User: The target is a bacterial acyl carrier protein: MSHQSESEEHALTDKETIVKELKKVLVEDLFVSIPEGEIKLEDSIASDLGVDSVGLIELVTILEEKYGIEISSDEAASENLRTLDRLSSLVLAKIAARGDEPVVSESRG

The starting binder is a nanobody: QVQLVESGGGLVQAEGSLRLSCLVSGDVSSLRIMGWYRQAPGKQREFVARIFGDVLTRYADSVRGRFTISKDNSKKTLYLQMGSLQPEDTAVYYCRLEYRGSYWGQGTQVTVSS

Where do they meet?

Advisor: At a mostly helical, acidic patch of the target, where Asp29, Glu58, Glu64 and Glu65 accompany Phe31, Val54, Thr61, Ile62 and Lys66. Numbering runs sequentially along each chain, not by an antibody scheme. All structures and binding effects here are computed predictions, not measurements. Each mutant is compared with the parent sequence, the best binder so far.

User: Binder Leu56, in CDR2, rests against target Val54 and Glu58. With tyrosine in its place, would binding be poorer?

Advisor: Yes, far poorer by prediction, with no reliable binding pose. The larger ring may not fit where leucine does.

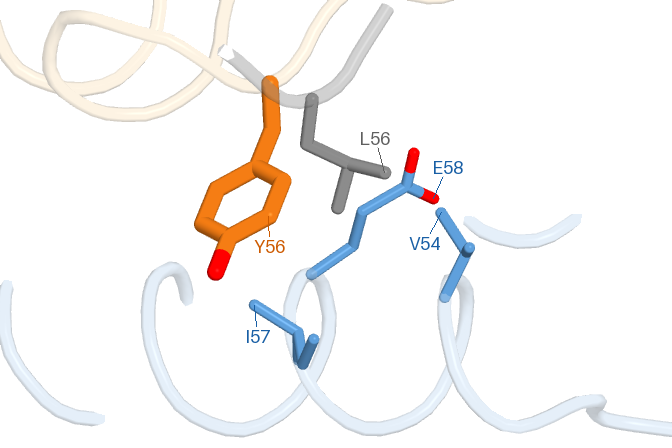
Tyrosine in place of Leu56 near target Val54, Ile57 and Glu58, with the old side chain gray, the new orange and target residues blue. Each close-up shows one of several predicted models, with close polar atoms joined by dashes; the description keeps to bonds found in a majority of the models.

User: Glu98, in CDR3, forms a salt bridge with target Lys66. Is tryptophan in place of Glu98 an improvement?

Advisor: Yes, a predicted improvement, and this mutant becomes the parent sequence. Trp98 lies against target Asp29 and Ile62. Covering that surface and removing a negative charge near an acidic patch probably outweigh the lost bridge.

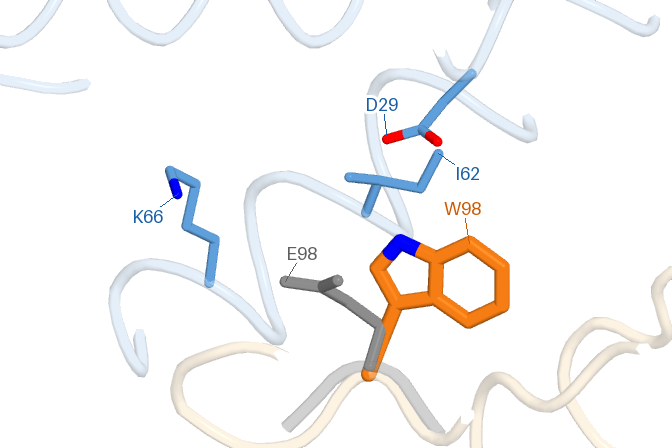
Tryptophan in place of Glu98, with target Asp29, Ile62 and Lys66.

User: Arg32, in CDR1, bridges to target Glu64 and Glu65, while Phe52, in CDR2, touches target Glu58, Thr61 and Ile62. Would serine in place of Arg32 plus tyrosine in place of Phe52 beat the parent?

Advisor: Probably not; it is predicted to fall far short, with no convincing pose. Lost salt bridges or a poorly accommodated hydroxyl could be responsible, but the pair cannot be separated.

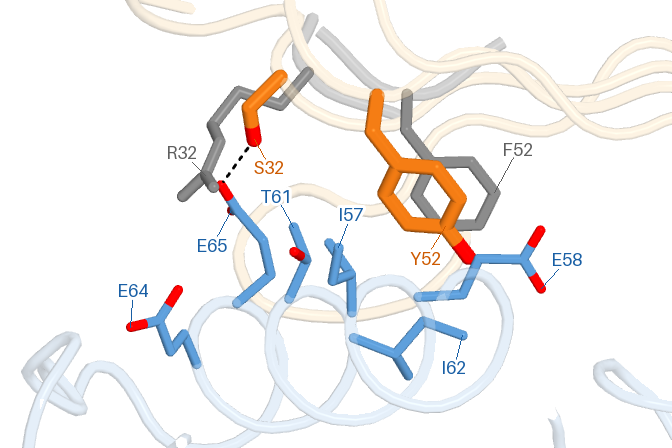
Serine in place of Arg32 and tyrosine in place of Phe52, with target Glu58, Thr61, Ile62, Glu64 and Glu65.

User: Does isoleucine in place of Arg32, the partner of those two glutamates, hold the target more firmly?

Advisor: No, less firmly in the model. Ile32 touches target Glu65 but cannot form salt bridges, which likely explains the decline.

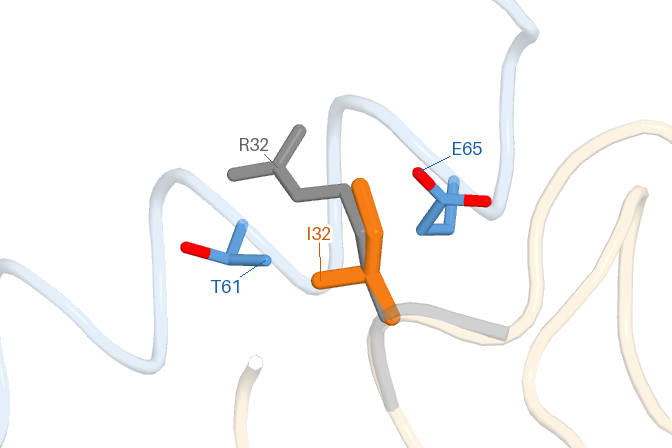
Isoleucine in place of Arg32, with target Thr61 and Glu65 and the old binder overlaid on the new pose.

User: In CDR3, Tyr99 grazes target Glu65, and Arg100 hydrogen-bonds to that residue's backbone. Suppose we had arginine in place of Tyr99 and glutamine in place of Arg100. Would binding be poorer?

Advisor: No, it is predicted to be better, and both mutations enter the parent sequence. Each new residue only brushes target Glu65 and Lys66, so the contacts explain little, and neither can be credited alone.

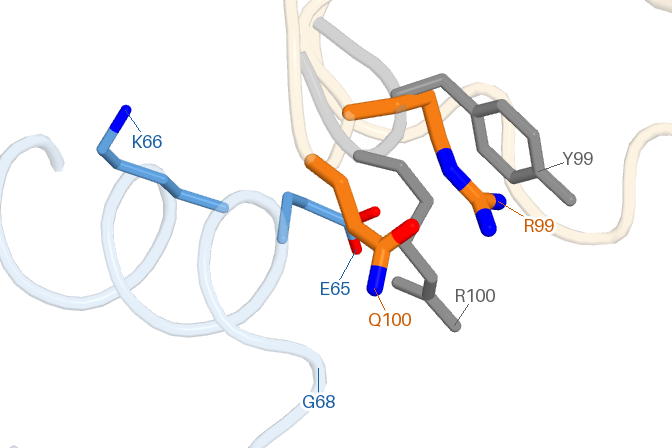
Arginine in place of Tyr99 and glutamine in place of Arg100, with target Glu65, Lys66 and Gly68.

User: Phe52 lies against target Glu58, Thr61 and Ile62. Does leucine in place of Phe52 improve binding?

Advisor: Yes, by prediction, and the parent sequence takes Leu52. It keeps the contacts with target Glu58 and Thr61 but loses Ile62. The contacts don't explain the gain; perhaps a smaller side chain fits the helix more easily.

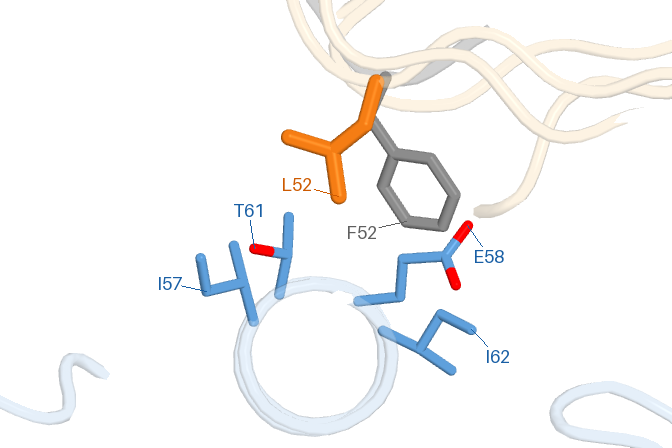
Leucine in place of Phe52, with target Ile57, Glu58, Thr61 and Ile62.

User: Ile33, in CDR1, sits on target Thr61, Ile62 and Glu65. Arg50, in CDR2, bridges to target Glu58 and hydrogen-bonds to the backbone of target Asp29. Would serine in place of Ile33 plus histidine in place of Arg50 beat the parent?

Advisor: Probably not; predicted binding is far weaker, and no dependable pose emerges. Serine offers less hydrophobic surface and histidine less reach and charge, so either could contribute.

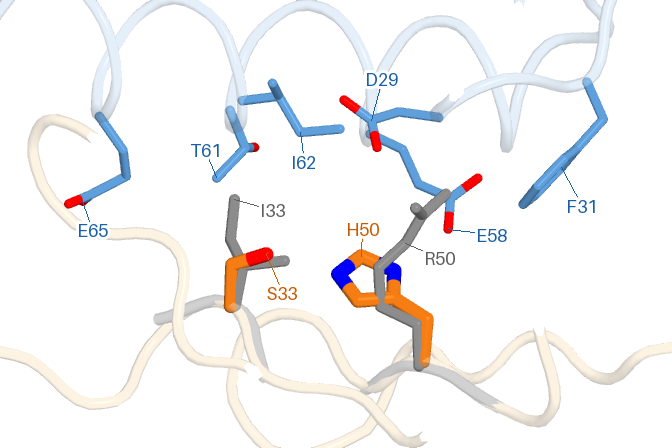
Serine in place of Ile33 and histidine in place of Arg50, overlaid on the parent pose, with target Asp29, Glu58, Thr61 and Ile62.

User: Binder Arg58, in CDR2, lies against target Phe31 and pairs with target Glu58. Does phenylalanine in place of Arg58 give a firmer hold?

Advisor: No, a far looser one is expected, without a credible pose. A ring might suit Phe31, but it cannot replace the charge pairing.

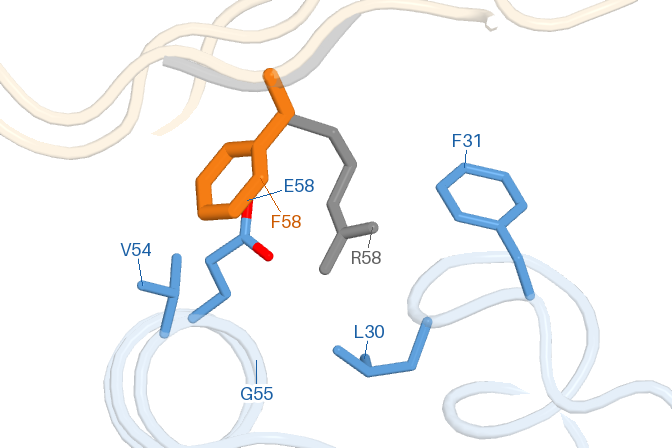
Phenylalanine in place of Arg58, overlaid on the parent pose, with target Phe31, Val54 and Glu58.

User: Arg50 engages target Asp29 and Glu58. Suppose we had aspartate in place of Arg50. Would binding be poorer?

Advisor: Yes, much poorer in the model, which finds no trustworthy pose. A negative charge near two acidic residues probably turns attraction into repulsion.

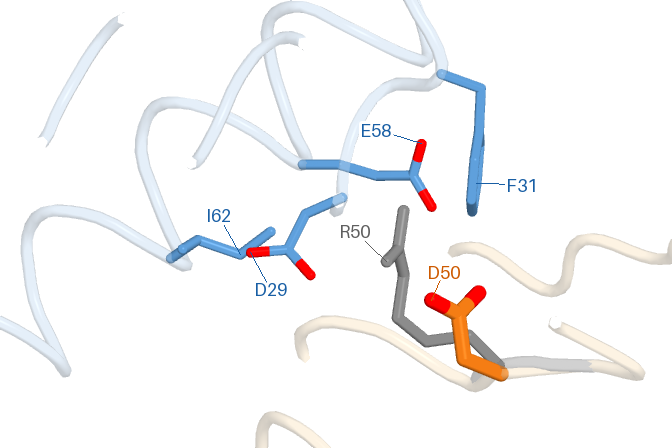
Aspartate in place of Arg50, overlaid on the parent pose, with target Asp29, Phe31, Glu58 and Ile62.

User: Alongside those Arg50 contacts, Arg96 in CDR3 bridges to target Asp29. Is valine in place of Arg50 plus glutamate in place of Arg96 an improvement?

Advisor: No, a large predicted regression, with the pose left uncertain. Two positive charges vanish and a negative one arrives, plausibly a poor match for this acidic surface. Each mutation's share is unknown.

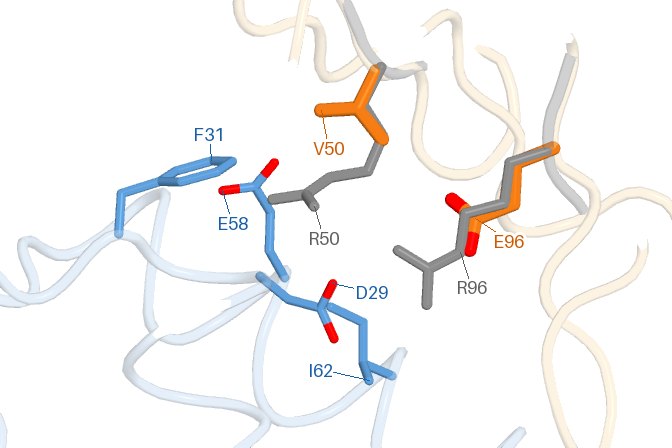
Valine in place of Arg50 and glutamate in place of Arg96, overlaid on the parent pose, with target Asp29, Phe31, Glu58 and Ile62.

User: Arg32 bridges to target Glu64 and Glu65. Would lysine in place of Arg32 beat the parent?

Advisor: Probably not; they are predicted to be about even, so arginine stays. Lys32 touches target Thr61 and makes neither bridge. This suggests that a positive charge near the glutamates matters more than the exact pairing.

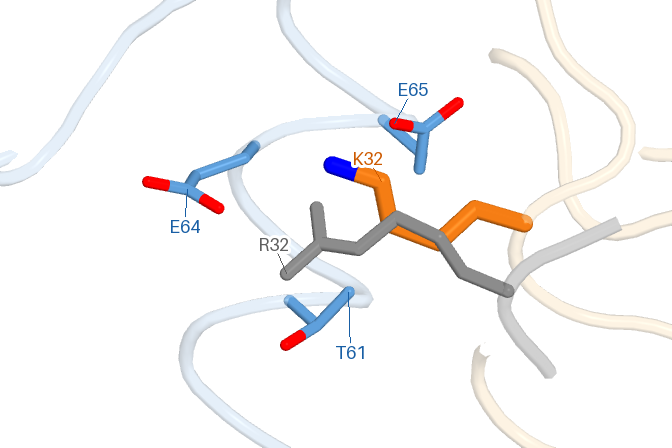
Lysine in place of Arg32, with target Thr61, Glu64 and Glu65.

User: Does leucine in place of Arg58, which contacts target Phe31 and Glu58, leave the target more firmly bound?

Advisor: No, far less firmly by prediction, and no clear pose forms. As with phenylalanine, hydrophobic bulk apparently cannot substitute for the salt bridge.

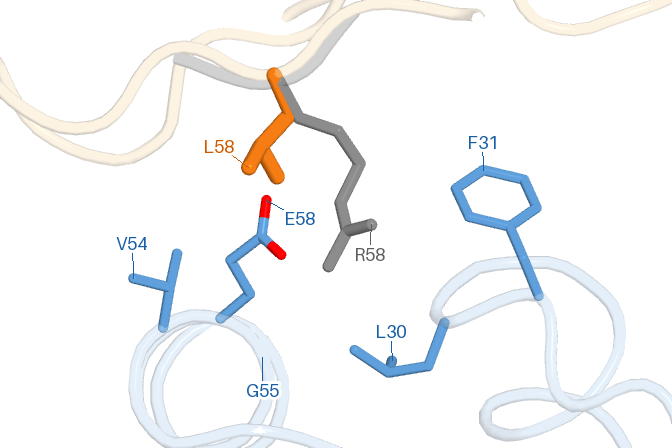
Leucine in place of Arg58, overlaid on the parent pose, with target Phe31, Val54 and Glu58.

User: Ser30, in CDR1, hydrogen-bonds to target Glu65. With valine in place of Ser30, would binding be poorer?

Advisor: No, it is modelled as about as good, and serine stays. Val30 makes no lasting target contact, so the hydrogen bond seems dispensable.

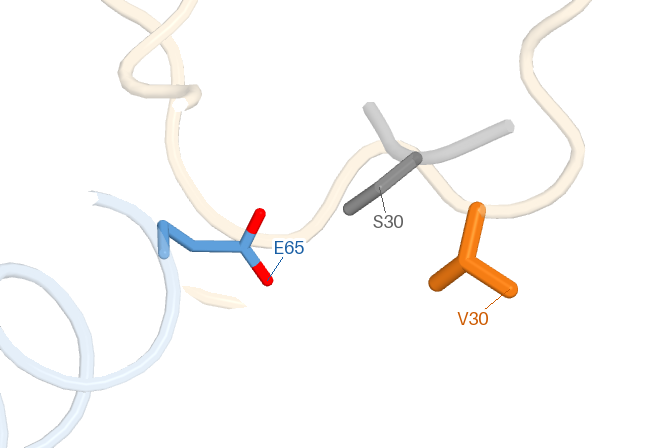
Valine in place of Ser30, with target Glu65.

User: Trp98 covers target Asp29 and Ile62 and now also hydrogen-bonds to Asp29. Is arginine in place of Trp98 an improvement?

Advisor: No, a predicted regression, even though binder Arg98 and Arg50 both gain salt bridges to target Asp29. The Ile62 packing is lost, and the new charge sits near target Lys66. This spot seems to prefer a broad, neutral ring to either charge.

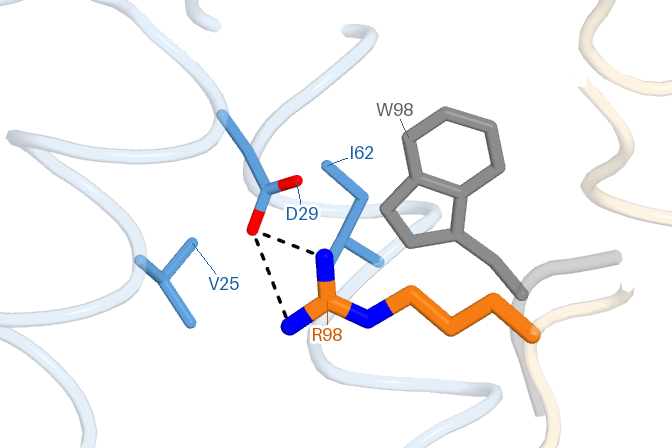
Arginine in place of Trp98, with target Val25, Asp29 and Ile62.

User: In the current parent, Arg99 forms a salt bridge with target Glu65. Would tyrosine in place of Arg99 beat it?

Advisor: Probably not; it is expected to fall far short, with no reliable pose. This isolates Arg99 as important when Gln100 is present. Tyrosine was tolerated beside Arg100, so the loop may need a positive charge near Glu65.

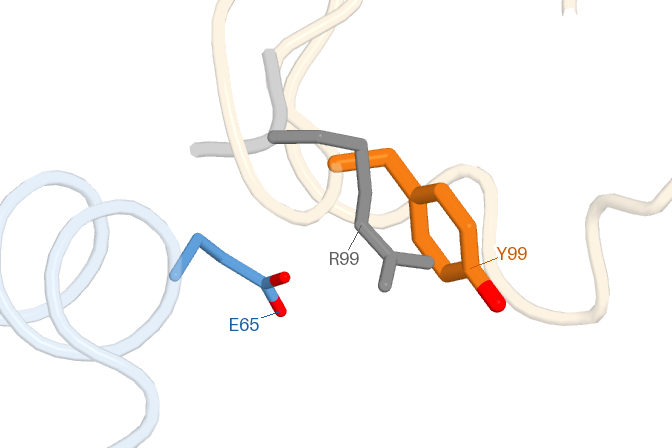
Tyrosine in place of Arg99, with target Glu65.

User: Does histidine in place of Arg32, which pairs with target Glu64 and Glu65, hold the target more firmly?

Advisor: No, less firmly in the prediction. His32 touches target Thr61, as lysine does, but is mostly uncharged, which fits a preference for positive charge here.

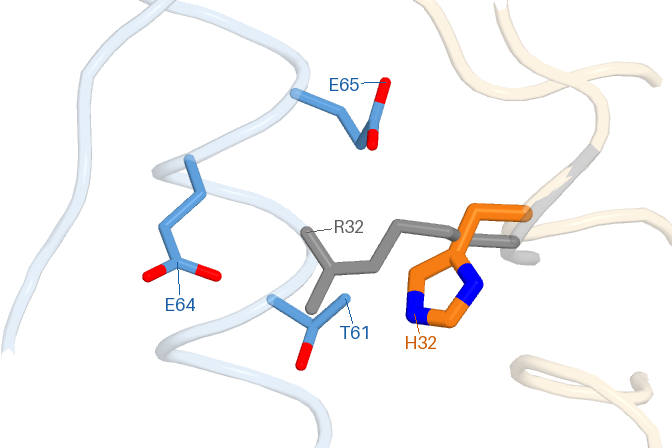
Histidine in place of Arg32, with target Thr61, Glu64 and Glu65.

User: Which design is best overall?

Advisor: The one carrying Leu52, Trp98, Arg99 and Gln100. It is predicted to bind far better than the starting nanobody, with a confidently modelled interface: QVQLVESGGGLVQAEGSLRLSCLVSGDVSSLRIMGWYRQAPGKQREFVARILGDVLTRYADSVRGRFTISKDNSKKTLYLQMGSLQPEDTAVYYCRLWRQGSYWGQGTQVTVSS

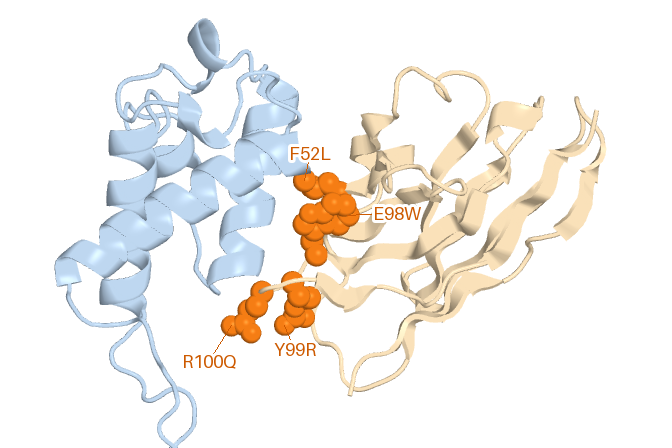
The final complex, with the target pale blue, the binder pale orange and side chains that differ from the start as orange spheres.

User: What does this target want from a binder?

Advisor: The predictions favor positive charges facing its acidic residues: binder Arg50 and Arg58 at target Glu58, Arg99 at Glu65, and arginine or lysine at position 32 near Glu64 and Glu65. Binder Arg96 pairs with target Asp29, though it is never changed alone.

They also favor well-sized hydrophobic side chains: binder Trp98 over target Asp29 and Ile62, Leu52 against Glu58 and Thr61, and Leu56 against Val54 and Ile57. Binder Ile33 and framework Phe47 add packing but are not tested individually, while position 30 accepts serine or valine.

They disfavor tyrosine at binder position 56, an acid at 50, either charge at 98, and neutral replacements at 32, 58 or 99.